Side-chain substitutions in a minibinder against Hfq

The target was Hfq, an RNA-binding protein from Pseudomonadota. The site took in a helix near its N-terminus, the neighboring strands and a stretch leading toward its C-terminal tail. All structures and binding changes described here are a computational model's predictions, not experimental observations.

Target sequence: MSAKGQMLQDPFLNILRKEHVPVSIYLVNGIKLQGQIESFDQYVVLLKNTVTQMVYKHAISTVVPARPVQVPHEHPAPAAGTAEI

Starting binder, 93 residues: PPYYYGLIFFNPEFLRKNIEMLLDVASDVLEQYIDFMSKEEREMIKRAEKERDKEAYRKLVEELIERLEKEGKEEYVYFIEDLRILLYMFEHQ

A model of the two together, with the target as the first chain:
Amino acid sequence: MSAKGQMLQDPFLNILRKEHVPVSIYLVNGIKLQGQIESFDQYVVLLKNTVTQMVYKHAISTVVPARPVQVPHEHPAPAAGTAEI
Amino acid sequence: PPYYYGLIFFNPEFLRKNIEMLLDVASDVLEQYIDFMSKEEREMIKRAEKERDKEAYRKLVEELIERLEKEGKEEYVYFIEDLRILLYMFEHQ
């Protein structure tokens, strides 16, 4: 398992929200939802298409955007010697 | 440097246990990078999608990784990373 997907859930969701990127959300029960991320918090994601659906994060297996997105490096000012990916 | 991501996992164990969902995720990831795929490769994925053929997906992913690494273009790096994630999932069910 790549650490990339495990470490970056919220920054990734935030970029998708900001850029209005269409996404597919695959649920653990095999259902696929499609729309744009309207908002999210610690526990849920609000997915917008013709309606707004509240999706619990624990029910999500995978989120696949319609295009790859760039997640900025969030580490501190130039004095920082170590970056976490 | 910023990182490009074509997918993120919340609960990946369910993806590994559900081959049909893994095929759908693979199709979505491949579509993200369609411009890096040849006409022949695009036809191969359409056939694999229609047949729901796990082996065809896995072989395509392996062949893509080999071709893209051989060409070595910097723009392929993120596609290759996503392909290796998919390959790992196909191999560790």

The binder's first strand paired with target Val69 and Val71, the following loop ran along target Ser61 to Val63, and its second helix lay across target Tyr26. Each design was made from the running best, and a substitution was carried forward only when it improved predicted binding.

The first design was I8Y. In the binder's loop, Ile8 touched target Gln9 and Phe12 and shared a backbone hydrogen bond with Val63. Computed against the start, the outcome was about flat for binding. Tyr8 added contact with target Leu8 and hydrogen bonds to the Gly5 and Gln9 backbones, but neighboring loop residues lost contacts, perhaps cancelling the gain.

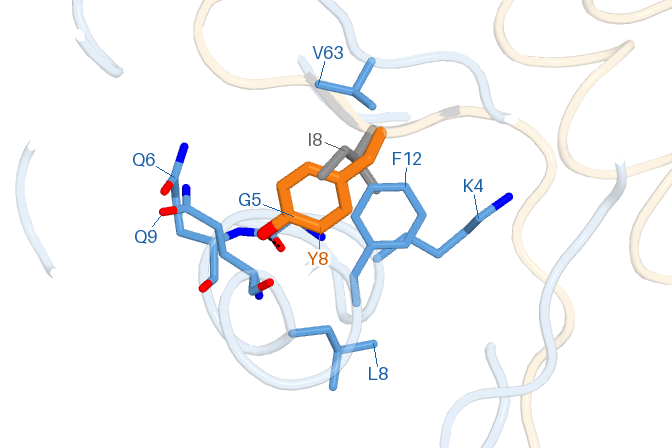
I8Y, with the old side chain in gray, the new one in orange and target residues including Gly5, Leu8, Gln9 and Phe12 in blue. Only one of the repeated predictions is pictured each time, with dashes for its possible hydrogen bonds; the text follows the consensus of the predictions, so the two can differ.

M21W replaced a second-helix methionine that rested on target Tyr26. Given this substitution, the model expected greatly diminished binding. It could not place the binder reliably, so the cause is uncertain, though a rigid indole may not fit where a flexible methionine did.

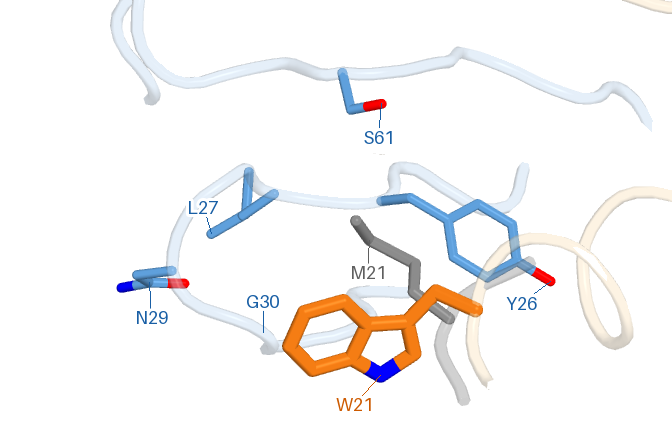
M21W with target Tyr26, Leu27 and Gly30.

F9M changed a binder loop residue that lay against target Met1 and Thr62 and hydrogen-bonded through its backbone to target Gln9. The prediction placed it above the running best, and it was kept. Met9 only grazed the target, including Ser61 and Thr62, while binder Val25 gained contact with Thr62. Several other contacts disappeared, so the benefit has no clear structural explanation.

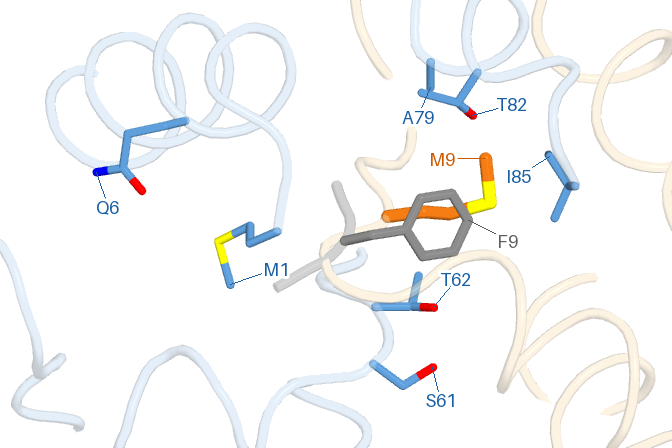
F9M with target Met1, Ser61 and Thr62.

F10W altered the adjacent loop position, where binder Phe10 sat among target Gln9, Leu13, Lys57, Ile60 and Val63. The computed outcome was negative for binding. Trp10 hydrogen-bonded to Gln9 and reached target Phe12 but left Lys57, and binder Leu7 came off target Thr62. The larger ring probably sat less comfortably in this largely hydrophobic pocket.

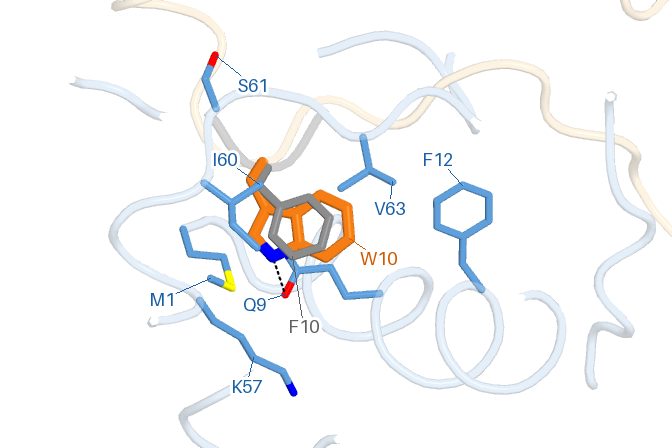
F10W with target Gln9, Phe12, Lys57 and Ile60.

I85Y lay in the binder's fifth helix, where the isoleucine only brushed target Ala80. The model expected diminished binding. The tyrosine met the target's own Ile85, while binder Val25 lost target Thr62. Contact with the tip of the tail may have been poor compensation for a disturbance elsewhere.

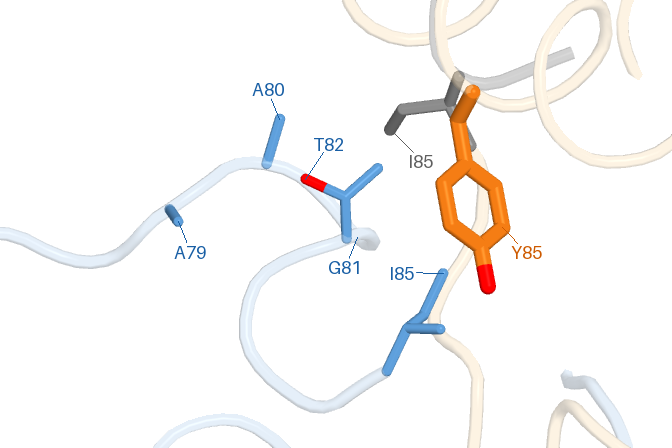
Binder I85Y with target Ala80, Thr82 and Ile85.

Q32T shortened a second-helix residue that hydrogen-bonded to the backbone of target Pro65 and touched Arg67 and Pro68. Its predicted binding came out above the running best, and it joined F9M. Thr32 held those contacts and added target Ala66, while binder Val29 reached target Val64. A shorter side chain plausibly let the helix settle closer here.

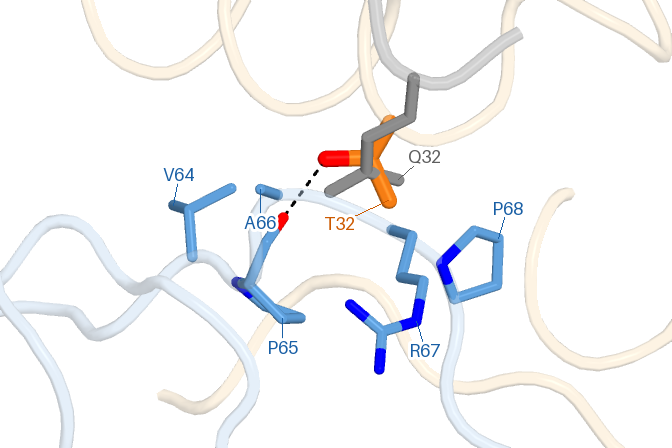
Q32T with target Val64 through Pro68.

N11T changed a binder loop asparagine that hydrogen-bonded to the backbones of target His58 and Ile60. Against the running best, the computed effect on binding was negative. Thr11 kept the Ile60 bond and touched target Val28 but made no bond to His58. Asparagine's longer reach and amide group may suit this stretch of backbone better.

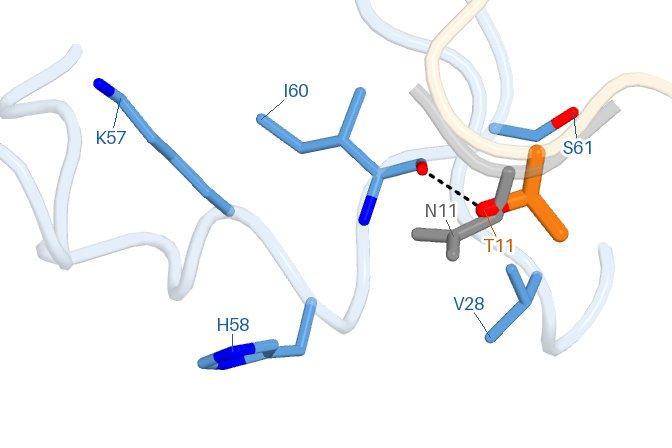
N11T with target Val28, His58 and Ile60.

P1L replaced the binder's N-terminal proline, which scarcely reached target His73. Expected binding was essentially unaltered, and proline stayed. Leu1 made the same glancing contact, apparently finding nothing to bury itself against.

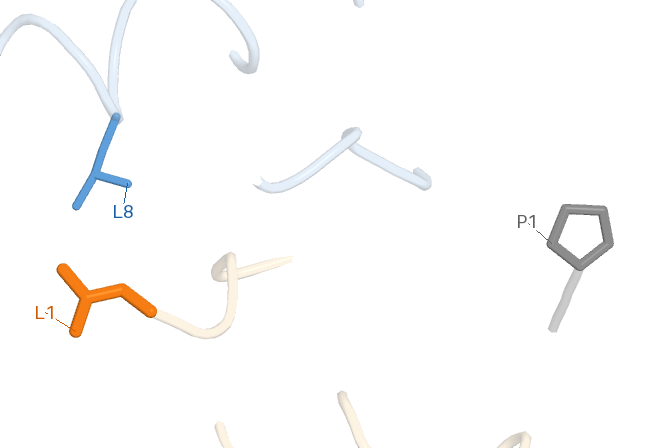
P1L with target Leu8, the old binder superimposed on the new pose.

I8F revisited binder Ile8, which now leaned on target Phe12 and Val63. The model placed it above the running best, and it was carried forward. Phe8 lay against Leu8, Gln9 and Phe12 of the target helix and kept the backbone bond to Val63. The loop shed a few contacts, but binder Met21, Val25 and Asp28 reached target Gly30, Thr62 and Ser24, respectively. A plain aromatic ring seemed to suit this patch; tyrosine's hydroxyl may have offset that advantage, although it was tried in a different background.

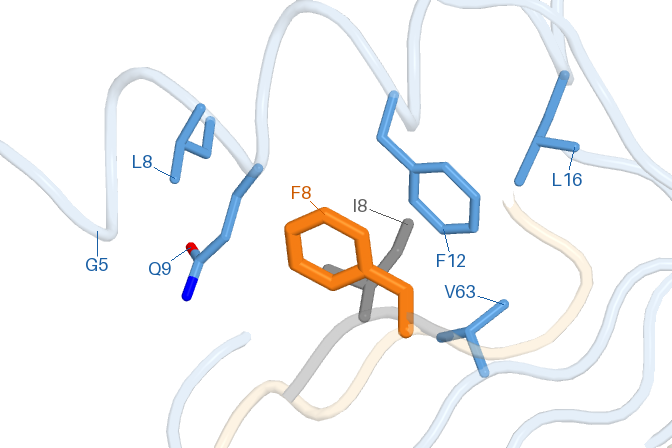
I8F with target Leu8, Gln9, Phe12 and Val63.

V25S replaced a second-helix valine nestled against target Tyr26 and Thr62. The computed outcome was strongly negative for binding. Ser25 still touched Tyr26 but lost Thr62. A small polar group probably left a hydrophobic space underfilled, and burying a hydroxyl without a partner is costly.

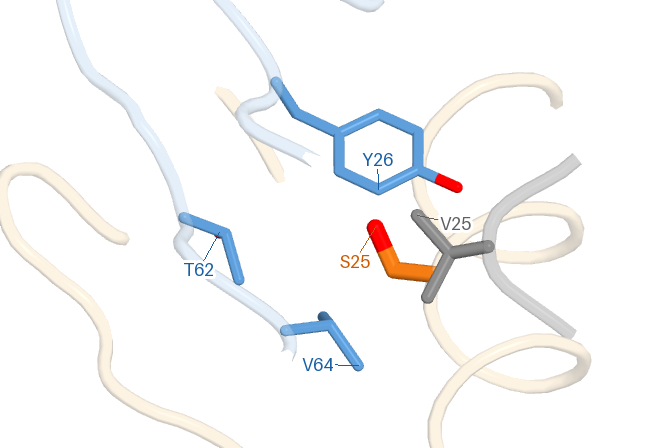
V25S with target Tyr26, Thr62 and Val64.

N18Y changed a loop residue ahead of the binder's second helix that only skimmed target Gly30. The model expected sharply diminished binding and found no dependable pose. So slight a contact cannot explain that; asparagine may instead have supported the binder's own turn.

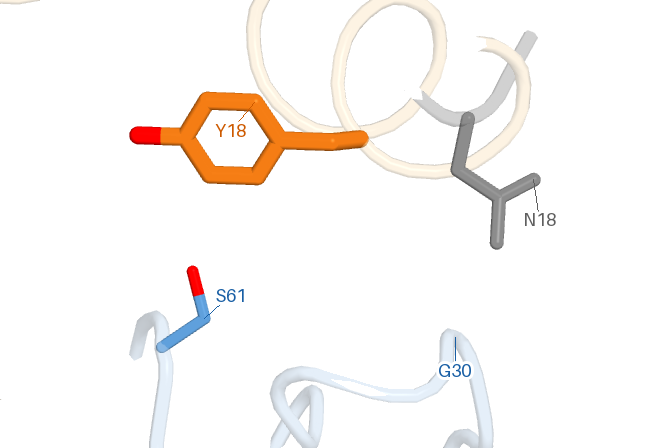
N18Y with target Gly30 and Ser61.

L15V trimmed a first-helix leucine that lightly touched target Ser61 and Thr62. Predicted binding fell below the running best. Val15 made the same faint contacts, so the interface offered little explanation. Valine, shorter and less favorable in helices, may have supported the binder's fold less well.

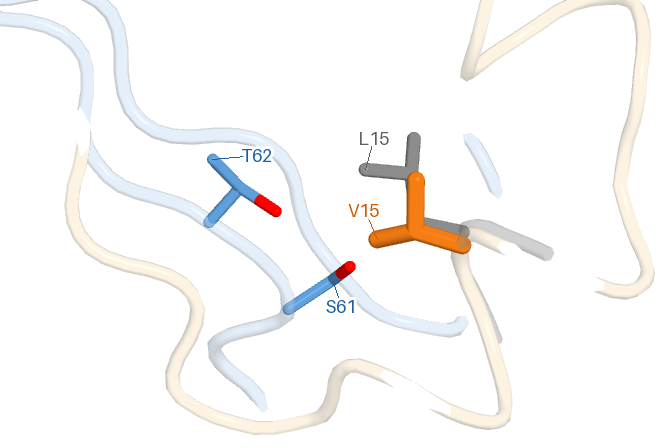
L15V with target Ser61 and Thr62.

F8Q put an amide in place of the binder ring lying on target Leu8, Gln9 and Phe12. The computed result was negative for binding. Gln8 lost Leu8, and binder Val25 lost target Thr62. Binder Asn11 gained hydrogen bonds to the target backbone, but these apparently could not replace the nonpolar packing.

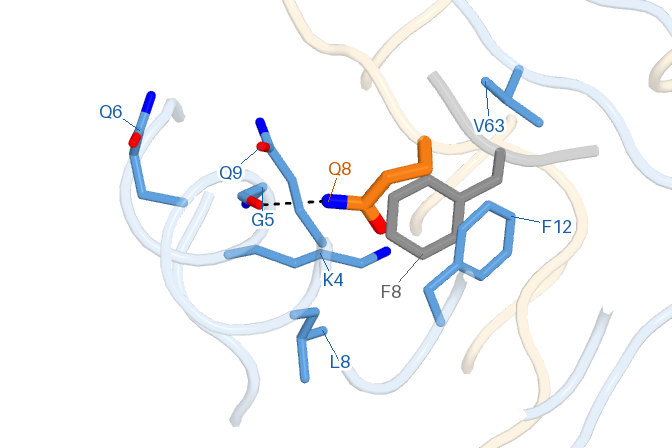
F8Q with target Leu8, Gln9 and Phe12.

L15E introduced a charge at binder Leu15, at the fringe of target Ser61 and Thr62. Expected binding was greatly diminished, and the model could not settle on an arrangement. Together with L15V, this suggested that leucine filled a hydrophobic space, perhaps within the binder, where a carboxylate would be poorly tolerated.

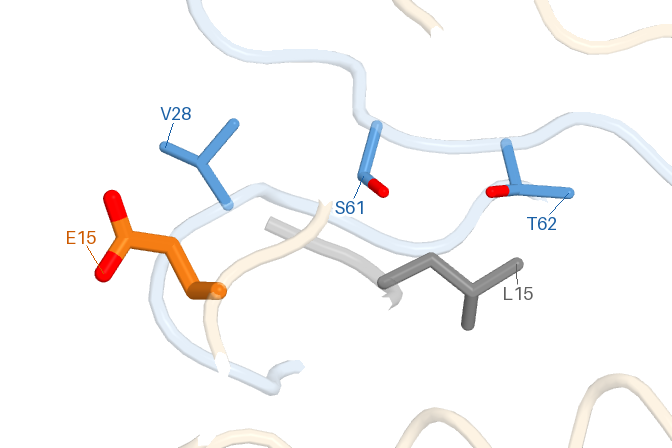
L15E superimposed on the earlier design's pose, with target Val28, Ser61 and Thr62.

F10L exchanged the ring of binder Phe10, then among target Gln9, Phe12, Leu13, Ile60 and Val63, for an aliphatic side chain. The prediction put it below the running best. Leu10 kept the backbone bond to target Ser61 but rested only on Lys57 and Ile60, probably too short to span the pocket.

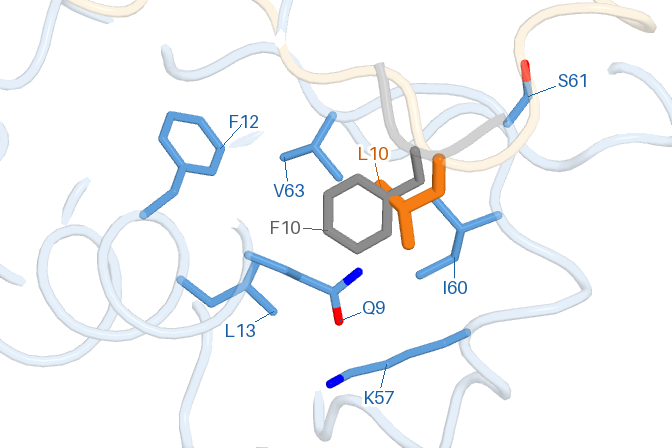
F10L with target Leu13, Lys57, Ile60 and Val63.

F10S put a small polar residue in place of the same pocket-bound ring. Computed against the running best, it was negative for binding. Ser10 hydrogen-bonded to the backbones of target Ile60 and Ser61 but made none of the ring's nonpolar contacts. With tryptophan and leucine also behind, both shape and hydrophobicity seemed to matter.

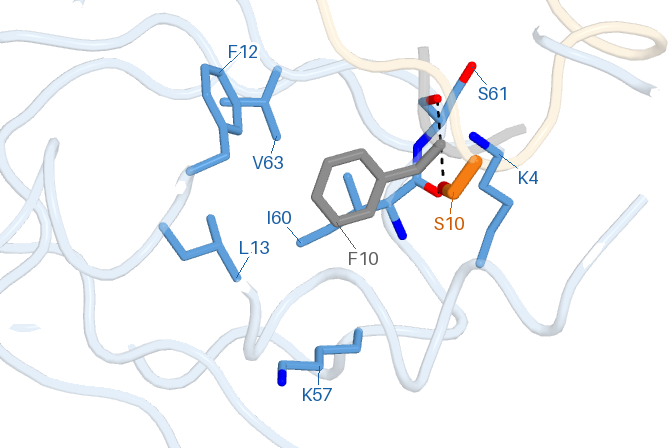
F10S with target Leu13, Ile60 and Ser61.

F8W enlarged the binder ring that touched target Leu8, Gln9 and Phe12. The model expected diminished binding. Trp8 kept Phe12 but traded Leu8 and Gln9 for Pro78 and Ala80 in the target's tail, suggesting that the indole did not fit against the helix as phenylalanine had.

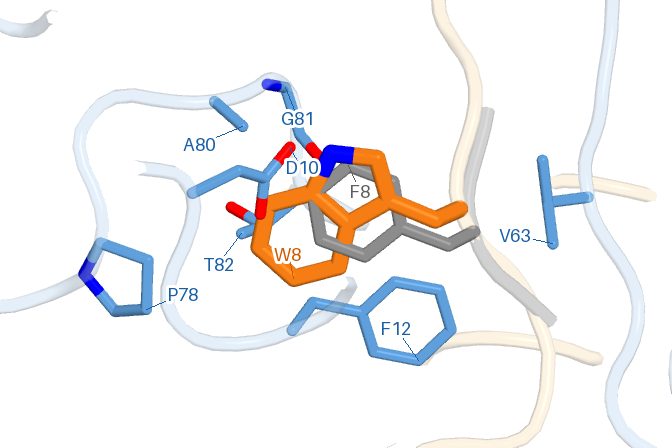
F8W with target Phe12, Pro78 and Ala80.

T32S removed a methyl group from binder Thr32, which hydrogen-bonded to target Pro65 and touched Ala66, Arg67 and Pro68. Predicted binding was roughly level with the running best, so threonine stayed. Ser32 retained only the Arg67 contact, implying that threonine's advantage over glutamine owed more to small size than to particular contacts.

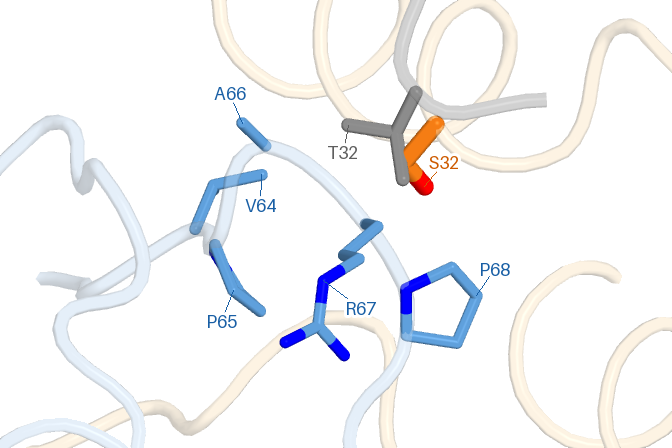
T32S with target Pro65 through Pro68.

P1S replaced binder Pro1, which by then had no consistent contact with the target. The computed outcome was positive for binding, and serine was kept. Ser1 merely grazed target His73, so contacts did not explain the gain. Since leucine had made no real difference, a small polar residue may simply suit this terminus.

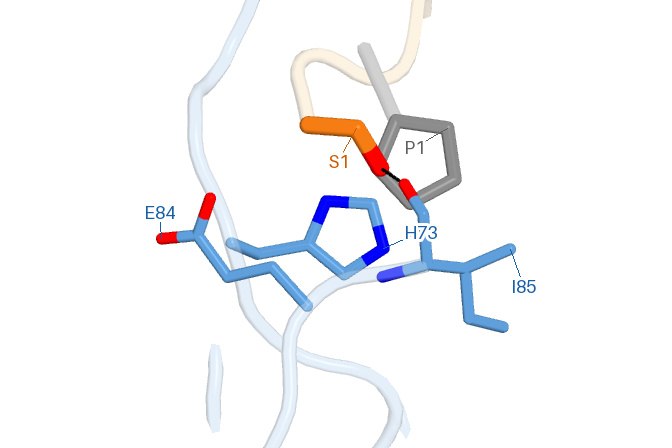
P1S with target His73, Glu84 and Ile85.

The best design overall was P1S+I8F+F9M+Q32T, with a confidently modelled interface and far better predicted binding than the start.

Final binder: SPYYYGLFMFNPEFLRKNIEMLLDVASDVLETYIDFMSKEEREMIKRAEKERDKEAYRKLVEELIERLEKEGKEEYVYFIEDLRILLYMFEHQ

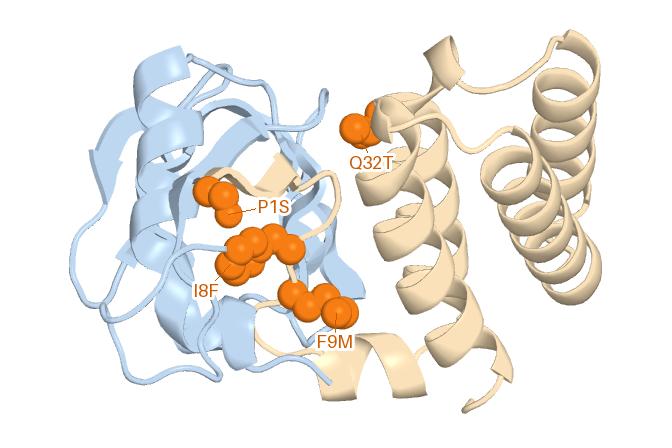
The whole final complex, with the target in pale blue, the binder in pale orange and side chains that differ from the start as orange spheres.

Against Hfq, the predictions favored a binder loop that pairs with the backbone of target Ser61 and Val63 and presents two phenylalanines: Phe8 against target Leu8, Gln9 and Phe12, and Phe10 in the pocket around target Leu13, Ile60 and Val63. Beside them, binder Asn11 was preferred to threonine for bonding to the target backbone. On the binder's second helix, they favored nonpolar Met21 and Val25 over target Tyr26, and a small residue, threonine or serine, at position 32 near target Arg67. The first strand's pairing and the salt bridge from binder Asp28 to target Lys32 persisted but were not directly tested.

The predictions also favored binder Ser1, Met9, Leu15 and Asn18, despite their slight contact with the target. In the binder, they argued against tryptophan at positions 8, 10 and 21, tyrosine at 18 and 85, smaller aliphatic residues at 10 and 15, and trading hydrophobic side chains at 8, 10, 15 or 25 for polar ones, even when new hydrogen bonds appeared.